Single-residue changes in an antibody Fv designed against Plexin-B3

The target is an IPT/TIG domain of human Plexin-B3: PSIDAVEPLTGPPEGGLALTILGSNLGRAFADVQYAVSVASRPCNPEPSLYRTSARIVCVTSPAPNGTTGPVRVAIKSQPPGISSQHFTYQ

The starting Fv, with each chain numbered sequentially, is: VH: EVQLVQSGAEVKKPGSSVKVSCKASGGSIRIDFISWVRQAPGQGLEWMGGILPRLDEANYAQKFQGRVTITADESTSTAYMELSSLRSEDTAVYYCARISLLLPEPPEDYVSWGQGTLVTVSS VL: NFMLTQPHSVSESPGKTVTISCTRSSGNIGYGSIYWYQQRPGSAPTTVIYRNDERPSGVPDRFSGSIDSSSNSASLTISGLKTEDEADYYCQSFEIWLLVIVFGGGTKLTVL

The predicted pose of the binder on its target:
């Protein structure tokens, strides 16, 4: 997987943000990505209705302490993970 | 730096359609959200709709649903907005705007506005 | 659907500080990315803040943006006001997952 865009780059500490990930090789079916996404080492739960095969994952962020920051990771079975070049920050 | 250049001003009769183009130069629109915004004389900015050209996905403000069509051609880096069934209250300046989503991001080029296209719908 | 509410007008003297608010009616202000645009009469808008608090190159550091979760609002703060800052200012929220943009109604800034 390769990550080309993450929007937005910040979100509330209580979670619930719909985070959009655009890229390539983001799975061949939703089942490939269902548990594959983390944001600043926290789960981000993909929405099946907004998944676009290989191209887009939309996931809902989990809660984290204010100030938590880190990359978006898409880790699909048997492949090197996609890691975003910019950090997401809970704030 | 990506610049947005729009097609020229138009004068239209009620009931007709107008199609405004918005060409990006100095970059690609592949990882962009392209938005169309209008401004009637003395009024604020009004969002009409936008498109994510990479996925060919568009959405429209409810007010314009059914009258507006937004398209994009990645190969020419050009977006289009067509507004049909024109009325006098559609007289406005029409802007395109782009939000870059690219990672890593260019340092100077997150949001660009076109110069605007005056569309006059004369009675 | 939500609205972004801005004051209709604000005014302040040169050298002083002004803050323009942008309040979201429903849902968390943090669910969208906030942009601020300056528009002088007869001109296209220009961007003074993107992604909540970032400045484009060429925008003076006396312009700043912020988000306040407790009031569910965004703010544009302009310090060291200059007469050239007199313009209309618009906030905008962008929620890409919906492919939606919402504009505030705009604020006329007068520098006396």

All structures and effects described here come from computational prediction rather than measurement.

The first trial, heavy L103V in CDR-H3, leaves predicted binding unchanged. The leucine lies against target D4, A5, V6 and Q86, and its backbone hydrogen bonds to that of D4. Valine keeps these contacts and also meets target S85, which suggests that either aliphatic side chain can support the backbone pairing. The parent sequence, meaning the best design so far, keeps leucine.

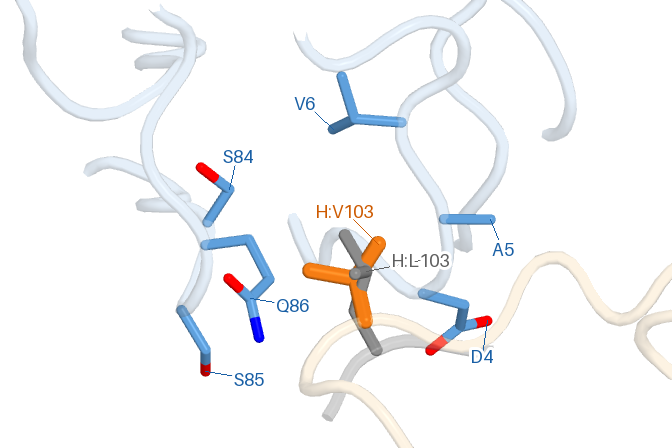
Heavy L103V, with the old side chain in gray, the new one in orange, and target D4, A5, V6, S84, S85 and Q86 in blue. Throughout, dashed lines are the polar contacts of just the one model drawn; the discussion ignores those that don't recur across predictions.

At the next position, heavy P104D is computed to be favorable. Proline only grazes target S85, whereas aspartate hydrogen bonds to it, and the backbone of heavy L103 gains a hydrogen bond to target Q86. Light N28 loses its bond to target E14. The benefit could come from the new polar contacts or from freeing the loop of proline's constraint. The change enters the parent sequence.

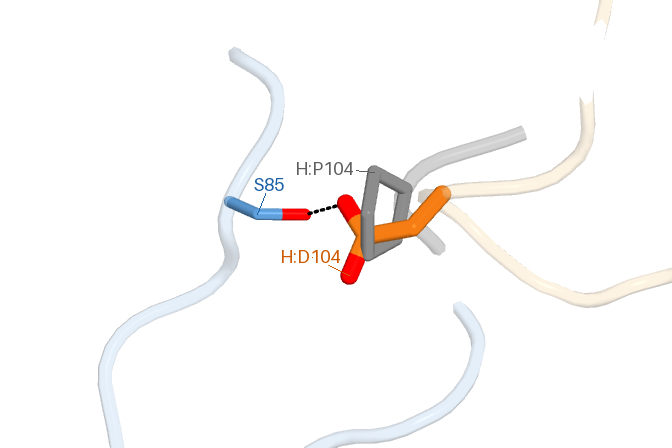
Heavy P104D beside target S85.

With light W97A in CDR-L3, predicted binding is about the same. Tryptophan covers a hydrophobic patch formed by target A18, L50 and V58, which alanine scarcely reaches. The contacts do not readily explain why so large a side chain is dispensable, although light N28 regains its bond to target E14. Tryptophan is retained.

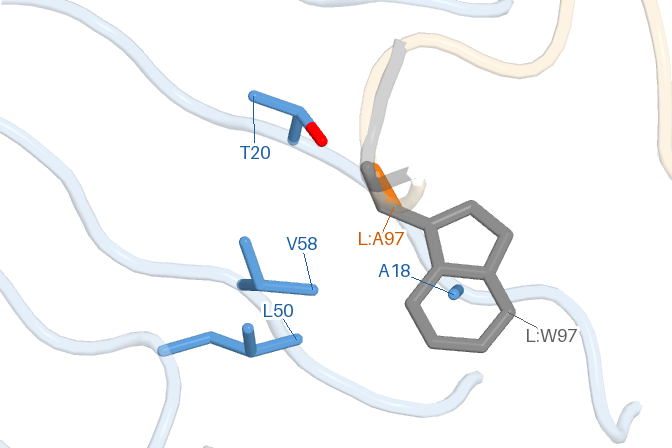
Light W97A opposite target A18, T20, L50 and V58.

Light F94L, in the same loop, improves predicted binding and is carried forward. Both side chains rest against target E7, and the only difference elsewhere is that heavy L103 stops packing against target Q86. No new contact accounts for the gain, but the smaller, more flexible leucine may fit beside the glutamate more easily than a rigid ring.

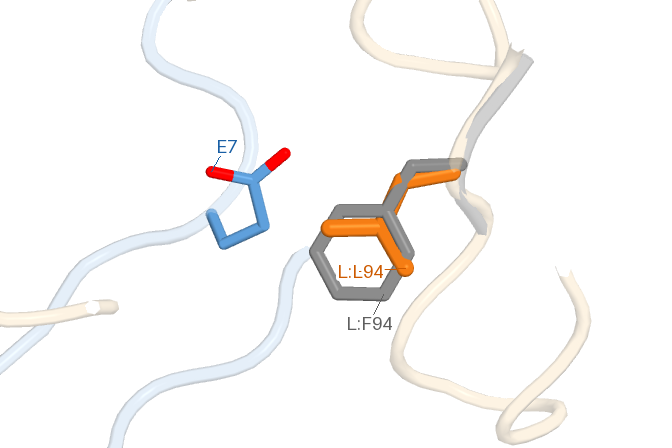
Light F94L next to target E7.

The light W97S trial is computed to be neutral. Serine makes only glancing contact with target A18, L50 and V58, where tryptophan packs, and with nearby T20. Since a small polar residue is tolerated as well as alanine, covering this patch appears to contribute little. The parent sequence stays as it is.

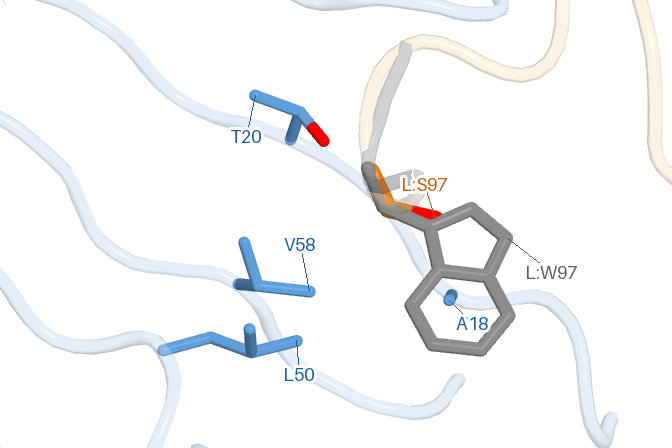
Light W97S with target A18, T20, L50 and V58.

In CDR-L1, light S33T has no appreciable effect on predicted binding and is not adopted. Threonine preserves the hydrogen bond that serine makes to target E7, as expected of another short hydroxyl side chain. The salt bridge from light R51 to the same glutamate disappears at no evident cost.

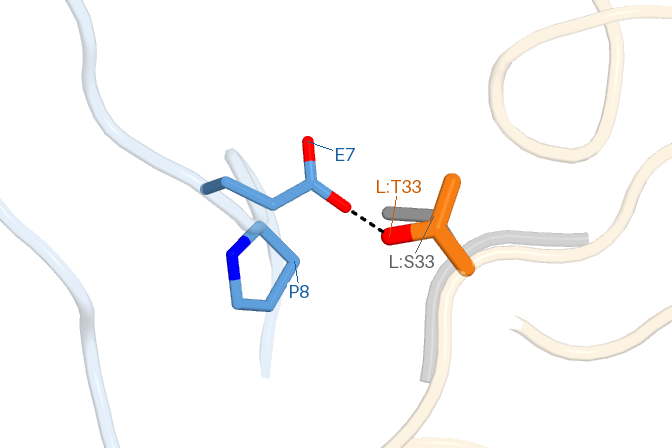
Light S33T near target E7 and P8.

Light S33N, at the same site, reduces predicted binding. Asparagine still hydrogen bonds to target E7 and now also presses against target P8. The light R51 salt bridge is again lost, but threonine loses it without penalty, so that alone is an unlikely cause. More plausibly, the longer amide fits poorly in a space suited to a hydroxyl. Serine remains.

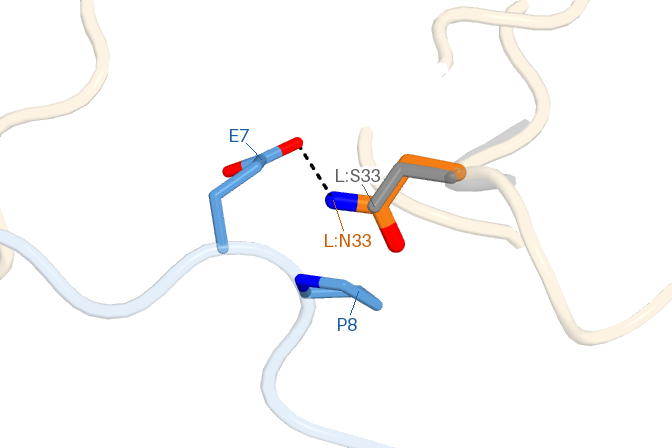
Light S33N near target E7 and P8.

Predicted binding is unchanged by heavy R30N in CDR-H1. In the parent sequence the arginine forms a salt bridge with target D4, while asparagine has no lasting contact with the target. The ion pair may be worth little, as is common for those open to solvent, or new packing of heavy I31 against target L22 may offset its loss. Arginine is kept.

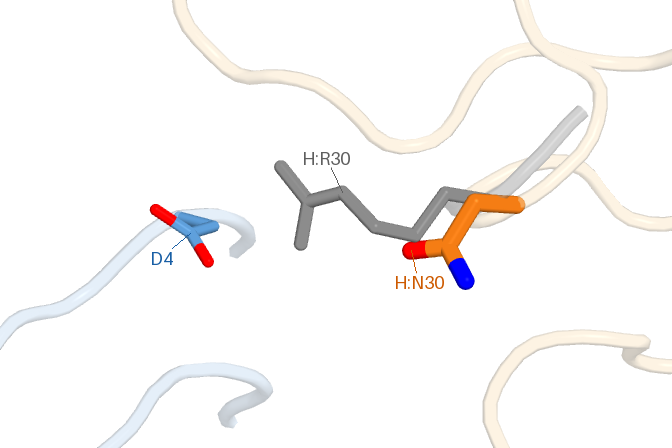
Heavy R30N and target D4.

Light L94Y in CDR-L3 is computed to be strongly unfavorable. Leucine rests against target E7, but with tyrosine the Fv can no longer be placed reliably on the target, so there are no new contacts to interpret. Leucine also outperforms phenylalanine here, which suggests that space is limited, and tyrosine's added hydroxyl may crowd the site further or be buried without a partner. The parent sequence keeps leucine.

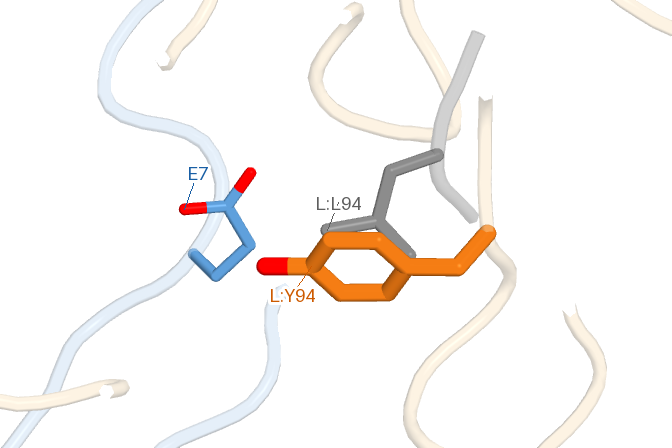
Light L94Y and target E7.

Heavy R54L in CDR-H2 is computed to be slightly favorable. Arginine makes a salt bridge with target D4 and a hydrogen bond to the backbone of target G23. Leucine gives these up and lies against target L22 instead. Hydrophobic contact with this strand seems to serve a little better, perhaps because it requires no charged group to shed water. Leucine joins the parent sequence.

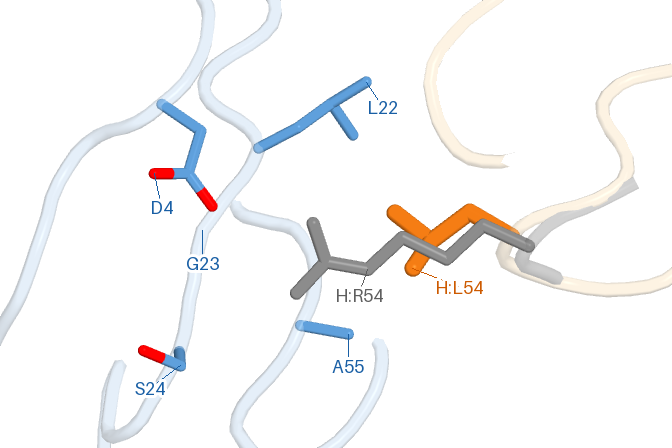
Heavy R54L among target D4, L22, G23, S24 and A55.

Light N28S in CDR-L1 makes essentially no difference to predicted binding. Asparagine sits against P12 in a target loop, and the shorter serine largely withdraws from it. Meanwhile heavy L101 picks up target L22, and light R51 picks up target L9. The contact with the proline appears minor or easily compensated, and the change is set aside.

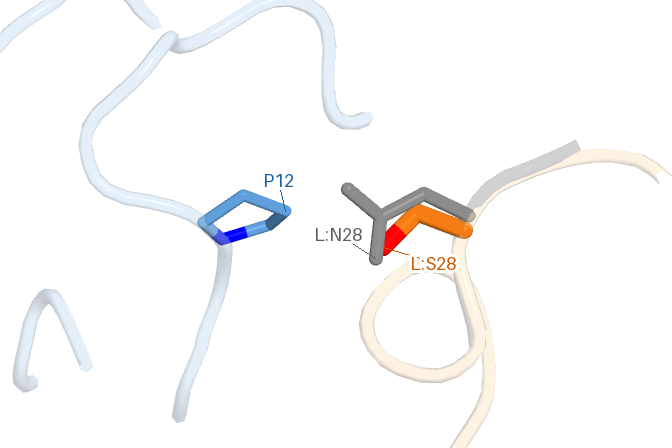
Light N28S beside target P12.

Back in CDR-H3, heavy D104S leaves predicted binding unchanged. The hydrogen bond to target S85 is lost, and serine finds no stable partner of its own. That aspartate outperforms proline yet only matches serine suggests that the earlier gain owes more to removing proline than to this bond. New contacts elsewhere, including a hydrogen bond from heavy Y110 to target Q86, could also compensate. Aspartate stays in the parent sequence.

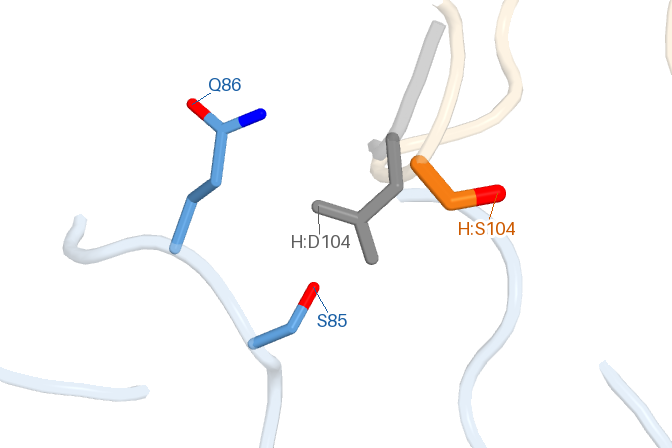
Heavy D104S near target S85 and Q86.

Heavy L102R, in the same loop, is computed to be neutral. Leucine leans on target D4, whereas arginine only brushes D4 and A5 and forms no salt bridge despite its complementary charge. Heavy D104 loses its bond to target S85, while heavy L52 gains contact with target L22 and light R51 with target L9. A positive charge that is merely near the aspartate seems to offer no advantage, and leucine is retained.

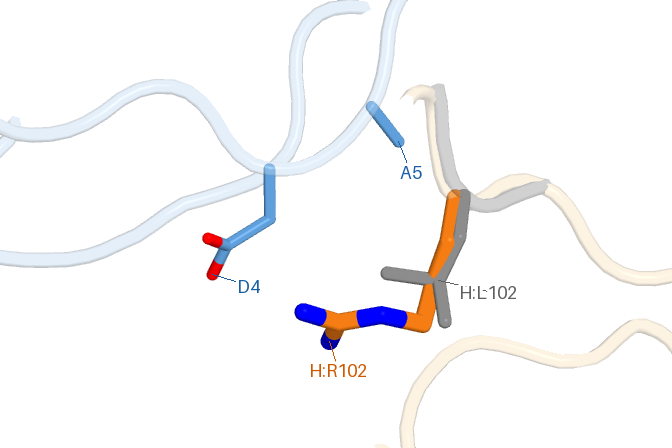
Heavy L102R beside target D4 and A5.

With heavy E57W in CDR-H2, predicted binding is greatly reduced. Glutamate forms salt bridges with both target R52 and R56, while the bulky, uncharged tryptophan makes only marginal contact with R56. Light W97 also loses its packing against target V58, and a few gains elsewhere, including a hydrogen bond from the heavy L55 backbone to target R52, do not make up the difference. The likeliest cause is that two neighboring arginines are left without their counter-charge. Glutamate is kept.

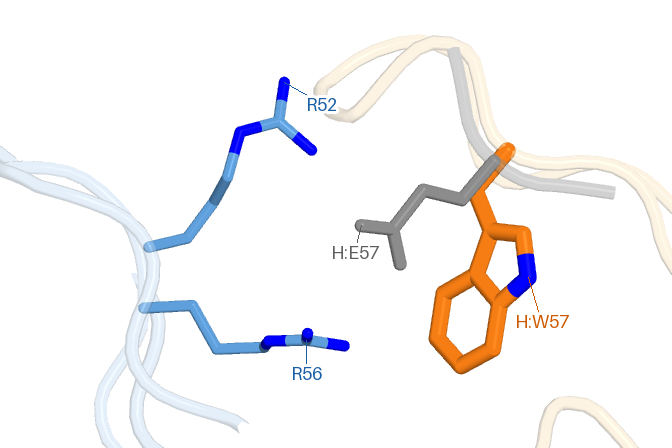
Heavy E57W facing target R52 and R56.

Light W97S, repeated now that the parent sequence carries heavy L54, again leaves predicted binding about the same. Serine keeps contact with target V58 but gives up the packing that tryptophan makes with target A18 and L50. The agreement with the earlier trial supports the view that this position does not need a large hydrophobic side chain. The change is not adopted.

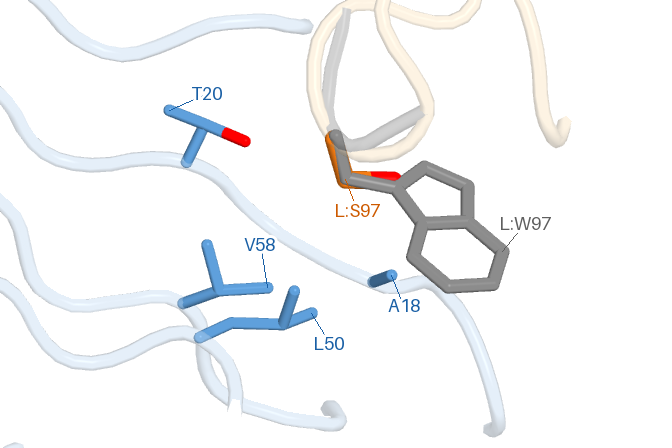
Light W97S opposite target A18, T20, L50 and V58.

In the same background, light W97A is also computed to be neutral. Of tryptophan's three partners alanine retains only target V58, but its backbone hydrogen bonds to target T20, and heavy L101 comes to rest against target L22. These additions may offset some lost packing, although serine does as well without them. Tryptophan remains in the parent sequence.

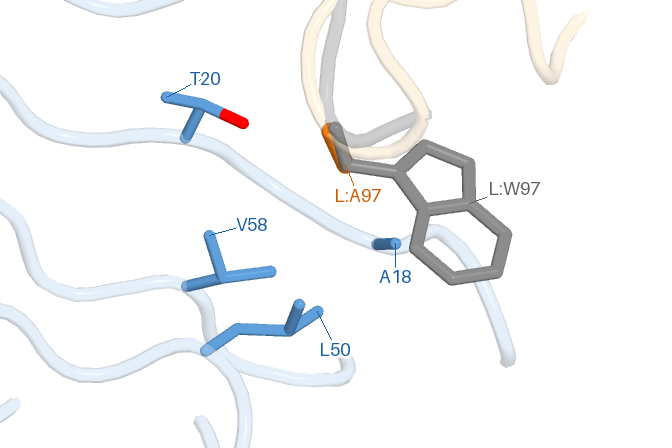
Light W97A with target A18, T20, L50 and V58.

The best design overall combines heavy R54L/P104D with light F94L. Its predicted binding is greatly improved over that of the starting Fv, and its interface is modelled with confidence. Its sequence is: VH: EVQLVQSGAEVKKPGSSVKVSCKASGGSIRIDFISWVRQAPGQGLEWMGGILPLLDEANYAQKFQGRVTITADESTSTAYMELSSLRSEDTAVYYCARISLLLDEPPEDYVSWGQGTLVTVSS VL: NFMLTQPHSVSESPGKTVTISCTRSSGNIGYGSIYWYQQRPGSAPTTVIYRNDERPSGVPDRFSGSIDSSSNSASLTISGLKTEDEADYYCQSLEIWLLVIVFGGGTKLTVL

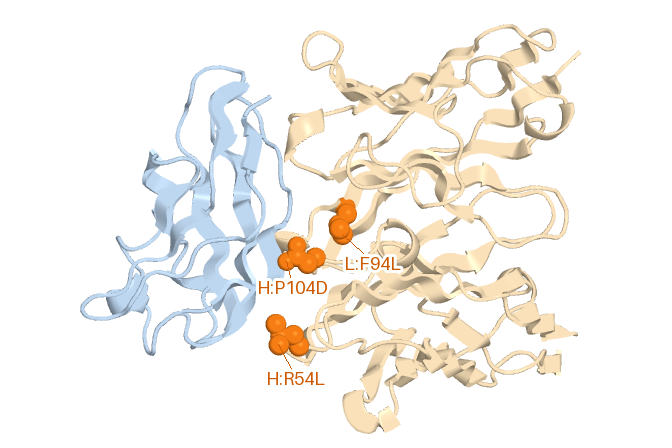
The final complex, with the target in pale blue, the Fv in pale orange and the side chains that differ from the start as orange spheres.

Taken together, the predictions favor a binder that satisfies two sensitive sites on this domain. One is the pair of target arginines, R52 and R56, which is well served by the negative charge of glutamate at heavy 57. The other surrounds target E7, where fit appears to be decisive: leucine is preferred to either aromatic residue tried at light 94, and a short hydroxyl side chain, serine or threonine, suits light 33. In CDR-H3, leucine or valine at heavy 103 maintains the backbone pairing with target D4 and the packing along that strand, and a small polar residue, aspartate or serine, suits heavy 104. At heavy 54, leucine against target L22 has a slight edge over arginine.

The predictions argue most strongly against tryptophan at heavy 57 and tyrosine at light 94, and also against phenylalanine at light 94, asparagine at light 33 and proline at heavy 104. By contrast, heavy 30, heavy 102, light 28 and light 97 tolerate the changes tried, even when a salt bridge or broad hydrophobic contact is lost. They appear to offer some freedom, provided the charge pairing at target R52 and R56 and the close fit around target E7 are preserved.